Biochemist: A lone tryptophan sits in the mostly helical site on our target, a ribbon-helix-helix domain-containing protein from Alphaproteobacteria. The binder is a nanobody.

The target sequence is: MTTPYHPPVKHSVRIDGHRTSISLEPVFWDLLRHAAARRGLAVNTLVASIDTERIGSETPPGLAGAIRIWLATHELAPRAQKGDGIASAALSKGGSDSP

The starting nanobody is: QVQLVETGGGLVQPGGSLRLSCTASGFLEDLYWMNWVRQAPGKGLEWLSRISPFPYFIKYADSVKGRFTISRDNAKNTLYLQMNSLQPDDTAVYFCARQDVRRRGGPFAGWSWGQGTQVTVSS

Structure prediction before any mutation:
């Protein structure tokens, strides 16, 4: 097993009408491209949506950190929040009531 | 421009239920925080609930917690509000709104709004 150690690589993305530079390790760039493709989104669109989500959160991290957290939660977790075989409703805190 | 259209309002008896929908159309490339807000006759805006773009984070105002459920279907660009145990005090125009998390200027600054749907709870 070989761990793909590498320094962060900078790429530019457009967010809210502006070009923003983001530095991520290549393994995270690969995961981000894969996550976007799986959802039928451009990478730029996925990044902008993550940025919007982090800014609206209670304790916003920086964008690069938010992307890594998002990928860990949505792409890497053994039981991805919505990939666990449970419908999308399970992502919203496990639903208030079972009928 | 993004357009938001609410549906599902109407007249319902006390204790009844309604499900509101809000469909977003137009230029939608990104996912956004979405909210439900209501305005009772002669009153100001009352925030009810919000849901995150990747619908992991949900909040409710105390006035509706346990009775109302927010959800979204991103594939359909549709936001929902299930309203149960409705009472006359819930009578209001209900709006969905797309939050602008980058705009400063206080509550609701820079949000995009639908035209609203009337909910009336009366015998």
């Amino acid at each position: 097993m070989t761990t793909p150690y590498h320094p962060p690589v900078k790429h530019s993305v457009r967010i809210d009408g502006h070009r923003t530079s983001i530095s991520l390790e290549p393994v995270f760039w690969d995961l981000l491209r894969h996550a976007a493709a799986r959802r039928g989104l451009a990478v730029n669109t996925l990044v902008a949506s993550i940025d919007t989500e982090r800014i609206g959160s209670e304790t916003p991290p920086g964008l690069a950190g938010a992307i890594r957290i998002w990928l860990a939660t949505h792409e890497l977790a053994p039981r991805a929040q919505k990939g666990d075989g449970i419908a999308s409703a399970a992502l919203s805190k496990g639903g208030s009531d079972s009928p | 421009q993004v357009q938001l259209v609410e549906t599902g309002g109407g007249l319902v008896q006390p204790g009844g239920s309604l499900r509101l929908s809000c469909t977003a159309s137009g230029f939608l490339e990104d996912l956004y925080w979405m909210n439900w807000v209501r305005q009772a006759p002669g009153k100001g805006l009352e925030w009810l609930s919000r849901i995150s773009p990747f619908p992991y984070f949900i909040k409710y105002a105390d006035s509706v917690k346990g009775r109302f459920t927010i959800s979204r279907d991103n594939a359909k660009n549709t936001l929902y509000l299930q309203m149960n145990s409705l009472q006359p005090d819930d009578t209001a125009v209900y709006f969905c709104a797309r939050q602008d998390v980058r705009r400063r200027g206080g509550p609701f600054a820079g949000w995009s709004w639908g035209q609203g749907t009337q909910v009336t709870v009366s015998s």

Structural biologist: Nothing here is assayed; all structures and effects on binding are a model's predictions. Numbering runs sequentially along each chain, without an antibody scheme.

Biochemist: What does L31K do in the nanobody's CDR1?

Structural biologist: The calculation disfavors it. Leu31 rests against target Ser49 and makes a backbone hydrogen bond to it. The lysine variant cannot be placed reliably, so its contacts are unknown.

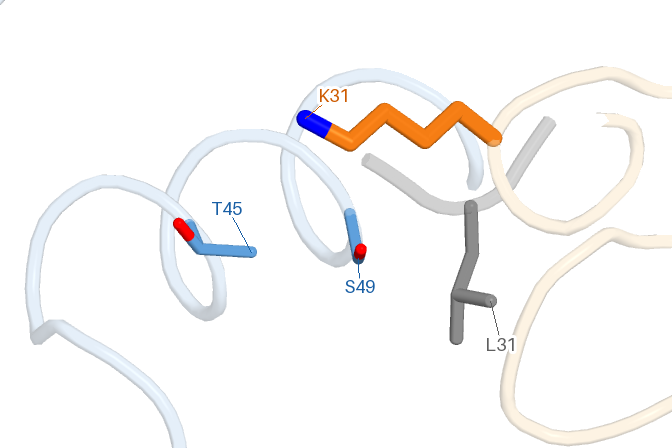
L31K near target Thr45 and Ser49, with the old side chain gray, the new one orange and target residues blue. In every panel, a dashed line is a polar contact in that particular model; the discussion ignores those that don't recur across predictions.

Biochemist: And W33Y, in the same loop?

Structural biologist: It is strongly disfavored. Trp33 lies across target Thr52, Glu53 and Gly56 and hydrogen-bonds to the backbone there. Tyrosine gives no dependable pose, perhaps because its smaller ring cannot reproduce that fit.

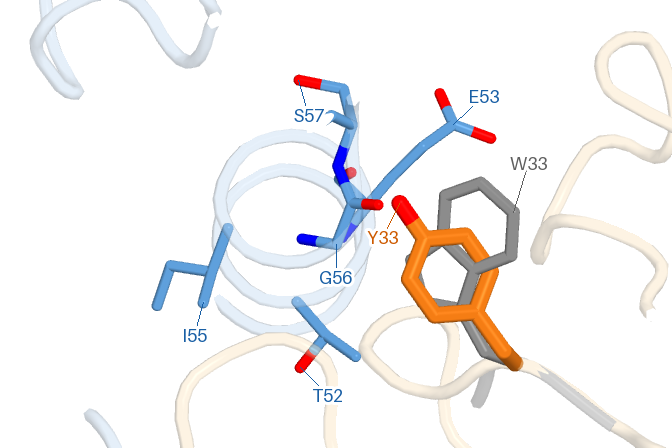
W33Y overlaid on the earlier pose, with target Thr52, Glu53 and Gly56.

Biochemist: How about R102K in CDR3?

Structural biologist: The calculation heavily disfavors it. Arg102 forms a salt bridge with target Asp51, hydrogen-bonds to Thr52 and touches Asp16 and Ile55. Lysine keeps the charge yet leaves the placement uncertain, suggesting that arginine's broad guanidinium group matters.

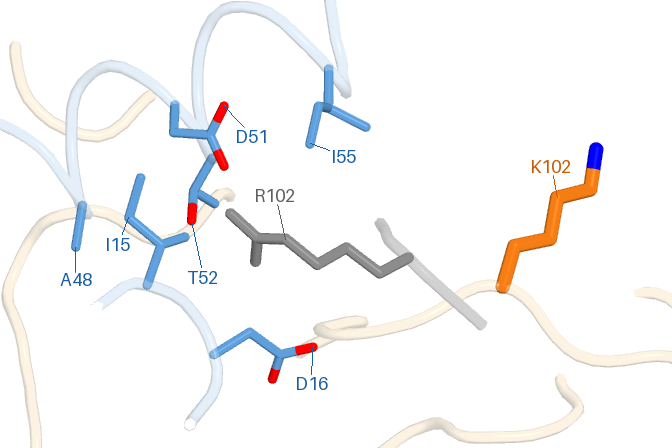
R102K overlaid on the earlier pose, with target Asp16, Asp51, Thr52 and Ile55.

Biochemist: What happens with F54Q in CDR2?

Structural biologist: It is disfavored by a wide margin. Phe54 nestles among target Leu46, Ser49, Ile50, Glu53 and that tryptophan, Trp70. Flexible, polar glutamine probably suits this largely nonpolar patch poorly, and no trustworthy pose emerges.

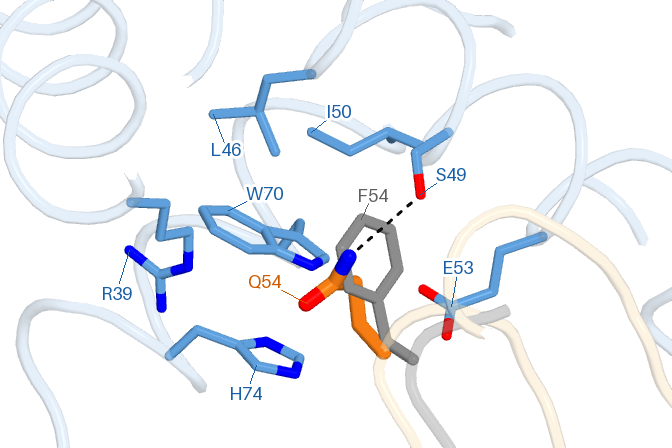
F54Q among target Leu46, Ile50, Glu53 and Trp70.

Biochemist: And W33N?

Structural biologist: That mutation is sharply disfavored, with no settled pose. Asparagine can donate a hydrogen bond, but presumably cannot cover the target helix as the indole does.

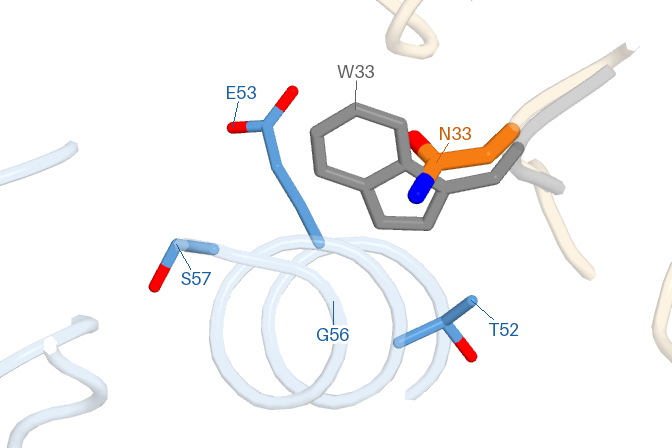
W33N overlaid on the earlier pose, with target Thr52, Glu53 and Gly56.

Biochemist: How does L31V fare?

Structural biologist: The calculation strongly disfavors it. Valine is shorter and may lose leucine's reach to target Ser49, though without a reliable pose that is a guess.

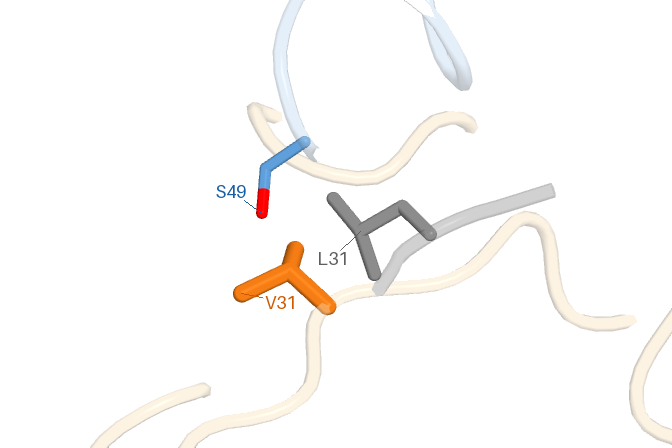
L31V beside target Ser49.

Biochemist: What about S52A in CDR2?

Structural biologist: It is disfavored. Binder Ser52 sits against target Glu53, and removing its hydroxyl leaves the complex poorly defined. A small polar neighbor may suit that carboxylate.

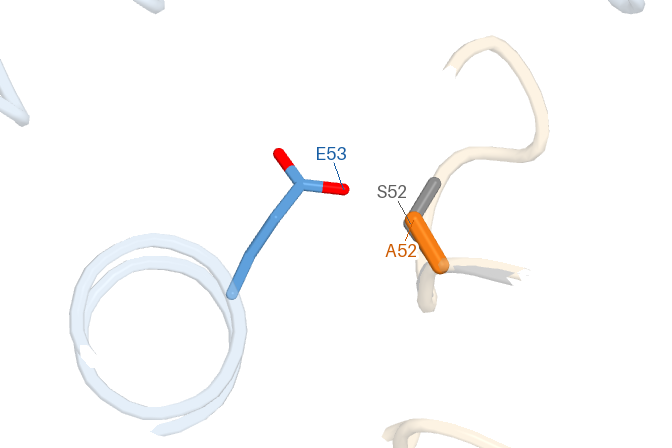
S52A overlaid on the earlier pose, with target Glu53.

Biochemist: And W33S?

Structural biologist: It is heavily disfavored and yields no convincing placement. Together with tyrosine and asparagine, serine suggests that the target surface from Thr52 to Gly56 calls for the whole indole.

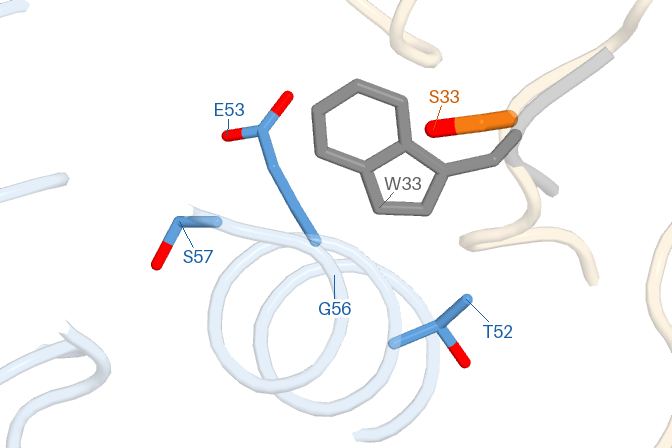
W33S overlaid on the earlier pose, with target Thr52, Glu53 and Gly56.

Biochemist: What does D30I do in CDR1?

Structural biologist: The calculation favors it, and it becomes the running best. Asp30 only grazes target Thr45, Ala48 and Ser49, whereas Ile30 makes a backbone hydrogen bond to Ser49. Binder Leu31 shifts its own backbone bond from Ser49 to Thr52 and meets Ala48, while binder Phe57 reaches target Ser57. The gain may come from the loop reseating.

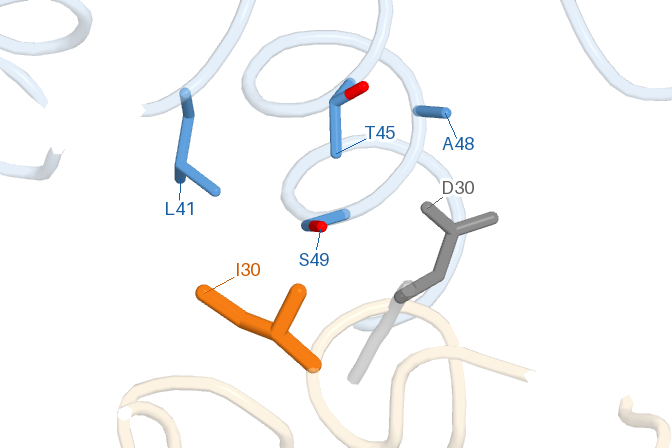
D30I near target Thr45, Ala48 and Ser49.

Biochemist: On that background, what about Y56T in CDR2?

Structural biologist: It is favored and carried forward. Tyr56 holds target Glu53 only through a backbone hydrogen bond. Threonine keeps that, adds a side-chain bond and presses against the glutamate, plausibly because its hydroxyl sits close to the backbone.

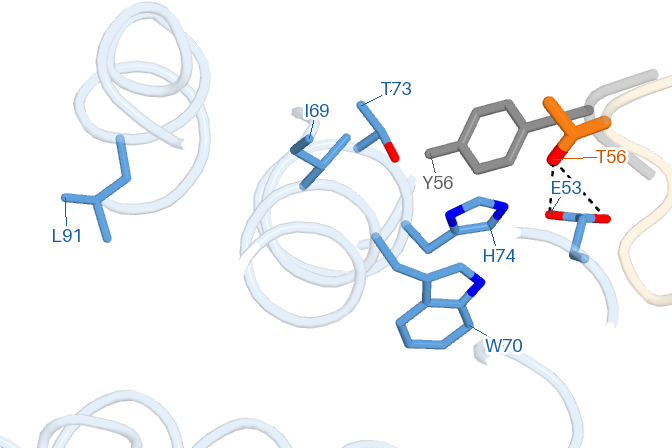
Y56T with target Glu53, Trp70 and His74.

Biochemist: And F54T?

Structural biologist: This variant is disfavored. Thr54 keeps most of phenylalanine's neighbors and adds hydrogen bonds to target Glu53 and Trp70, but loses Leu46. Elsewhere in the binder, Ile30 and Pro53 gain packing while Thr56, Val101 and Arg102 lose some. The new bonds apparently cannot replace the ring's nonpolar bulk.

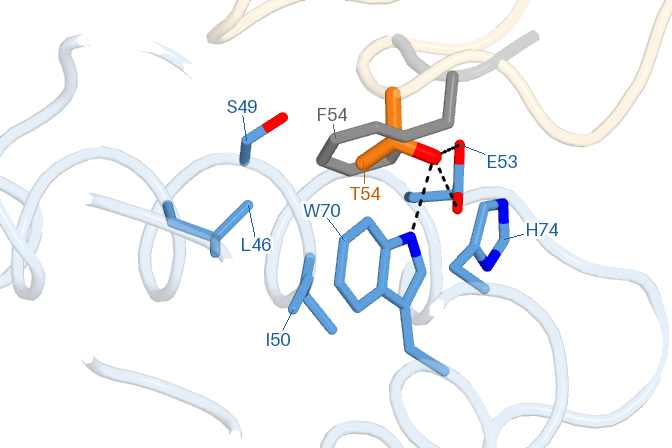
F54T among target Leu46, Glu53 and Trp70.

Biochemist: What does L31K do with Ile30 and Thr56 present?

Structural biologist: The calculation strongly disfavors it. Lysine keeps the backbone bond to target Thr52, trades Ala48 for Thr45 and forms a salt bridge with Asp16. Binder Arg102 loses its contact with Asp16, so the bridge may come at a price.

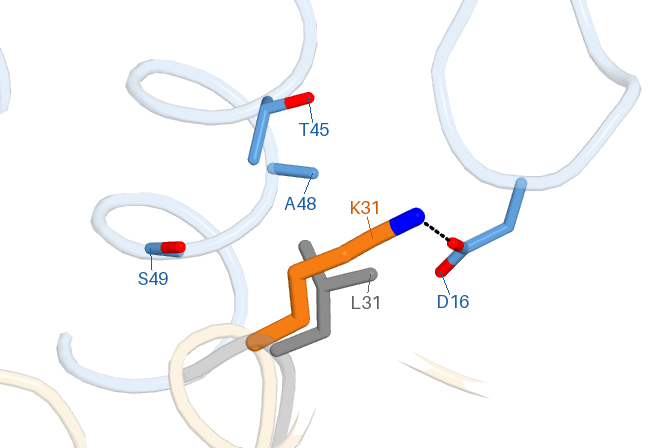
L31K with target Asp16, Thr45 and Ala48.

Biochemist: How about E29L in CDR1?

Structural biologist: It is favored and joins the running best. Neither side chain touches the target consistently, and binder Thr56 loses its packing against target Glu53. The contacts do not explain this gain.

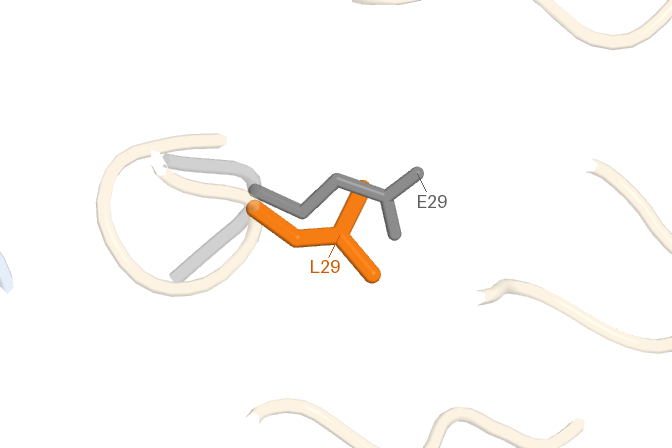
E29L, with no target residue near enough to draw.

Biochemist: And P53H in CDR2?

Structural biologist: That is sharply disfavored. Binder Pro53 fits against target Thr52 and Glu53, while histidine gives no dependable pose. It may crowd the helix or relax a turn that proline holds rigid.

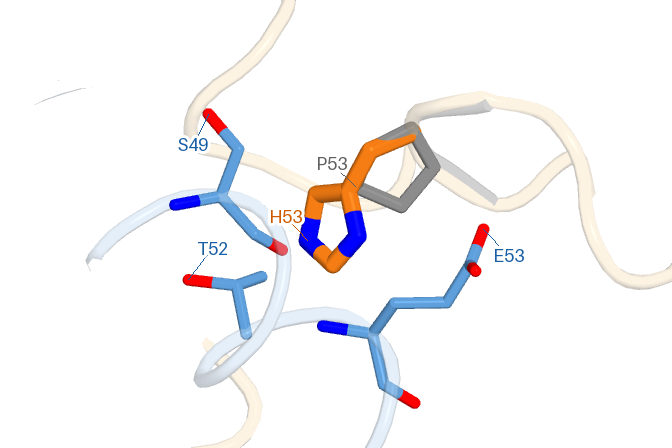
P53H overlaid on the earlier pose, with target Ser49, Thr52 and Glu53.

Biochemist: What about S52R, next door?

Structural biologist: The calculation heavily disfavors it. Ser52 now hydrogen-bonds to target Glu53 as well as touching it. Arginine offers a complementary charge, but the placement becomes uncertain, probably for lack of room.

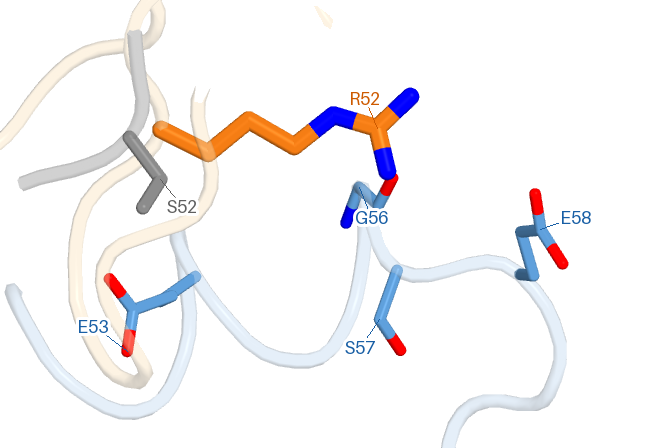
S52R overlaid on the earlier pose, with target Glu53, Gly56 and Glu58.

Biochemist: How does L31I compare?

Structural biologist: It comes out about level, so leucine stays. Isoleucine keeps target Ala48 and the backbone bond to Thr52, exchanging Ser49 for Thr45, while binder Arg102 loses its bond to Thr52. Similar size and chemistry may explain the tie.

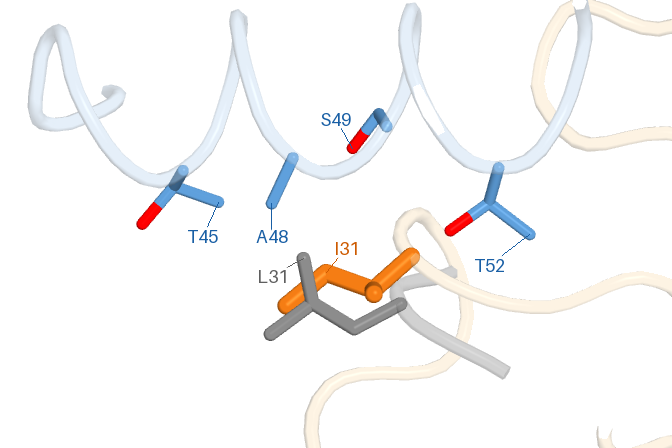
L31I with target Thr45, Ala48, Ser49 and Thr52.

Biochemist: And L31K with Leu29 present?

Structural biologist: The calculation is essentially indifferent, and the running best stands. Lysine gives up packing against target Ala48 and Ser49 for the Asp16 salt bridge, and binder Arg102 loses its bond to Thr52. The same bridge appears in the strongly disfavored variant with Glu29, so lysine's effect seems to depend on its surroundings.

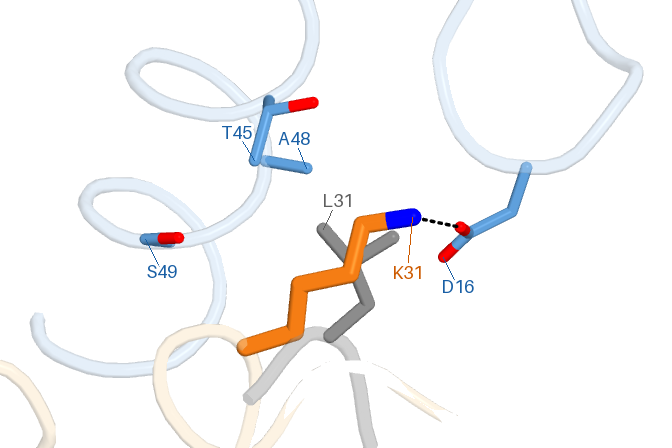
L31K with target Asp16, Ala48 and Ser49.

Biochemist: Which design is best overall?

Structural biologist: The one carrying E29L, D30I and Y56T, which the calculation strongly favors over the start and places with confidence.

Its sequence is: QVQLVETGGGLVQPGGSLRLSCTASGFLLILYWMNWVRQAPGKGLEWLSRISPFPTFIKYADSVKGRFTISRDNAKNTLYLQMNSLQPDDTAVYFCARQDVRRRGGPFAGWSWGQGTQVTVSS

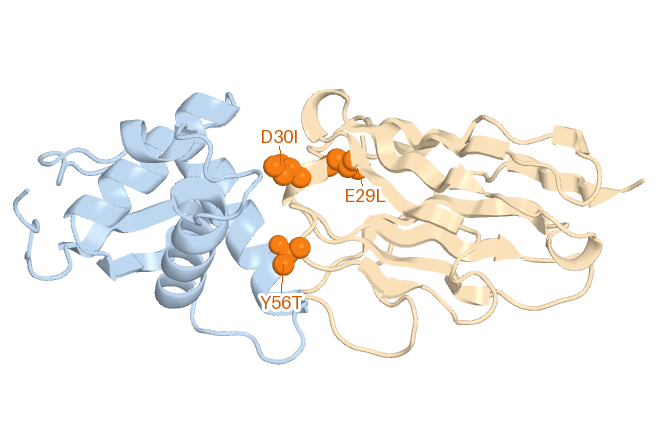
The final complex, with the target pale blue, the binder pale orange and side chains differing from the start as orange spheres.

Biochemist: So what does this target want from a binder?

Structural biologist: The predictions favor large rings against its helices: binder Trp33 over target Thr52, Glu53 and Gly56, and binder Phe54 against Leu46, Ile50 and Trp70. They favor arginine over lysine at binder position 102, facing target Asp51. Around target Glu53, they prefer small hydroxyl side chains at binder positions 52 and 56, with proline at 53.

In CDR1, they favor nonpolar residues over acids at 29 and 30, and leucine or isoleucine at 31, where valine fares badly and lysine at best ties. They argue against shrinking Trp33 or Phe54, putting bulk at 52 or 53, and assuming that an added hydrogen bond or salt bridge repays lost packing.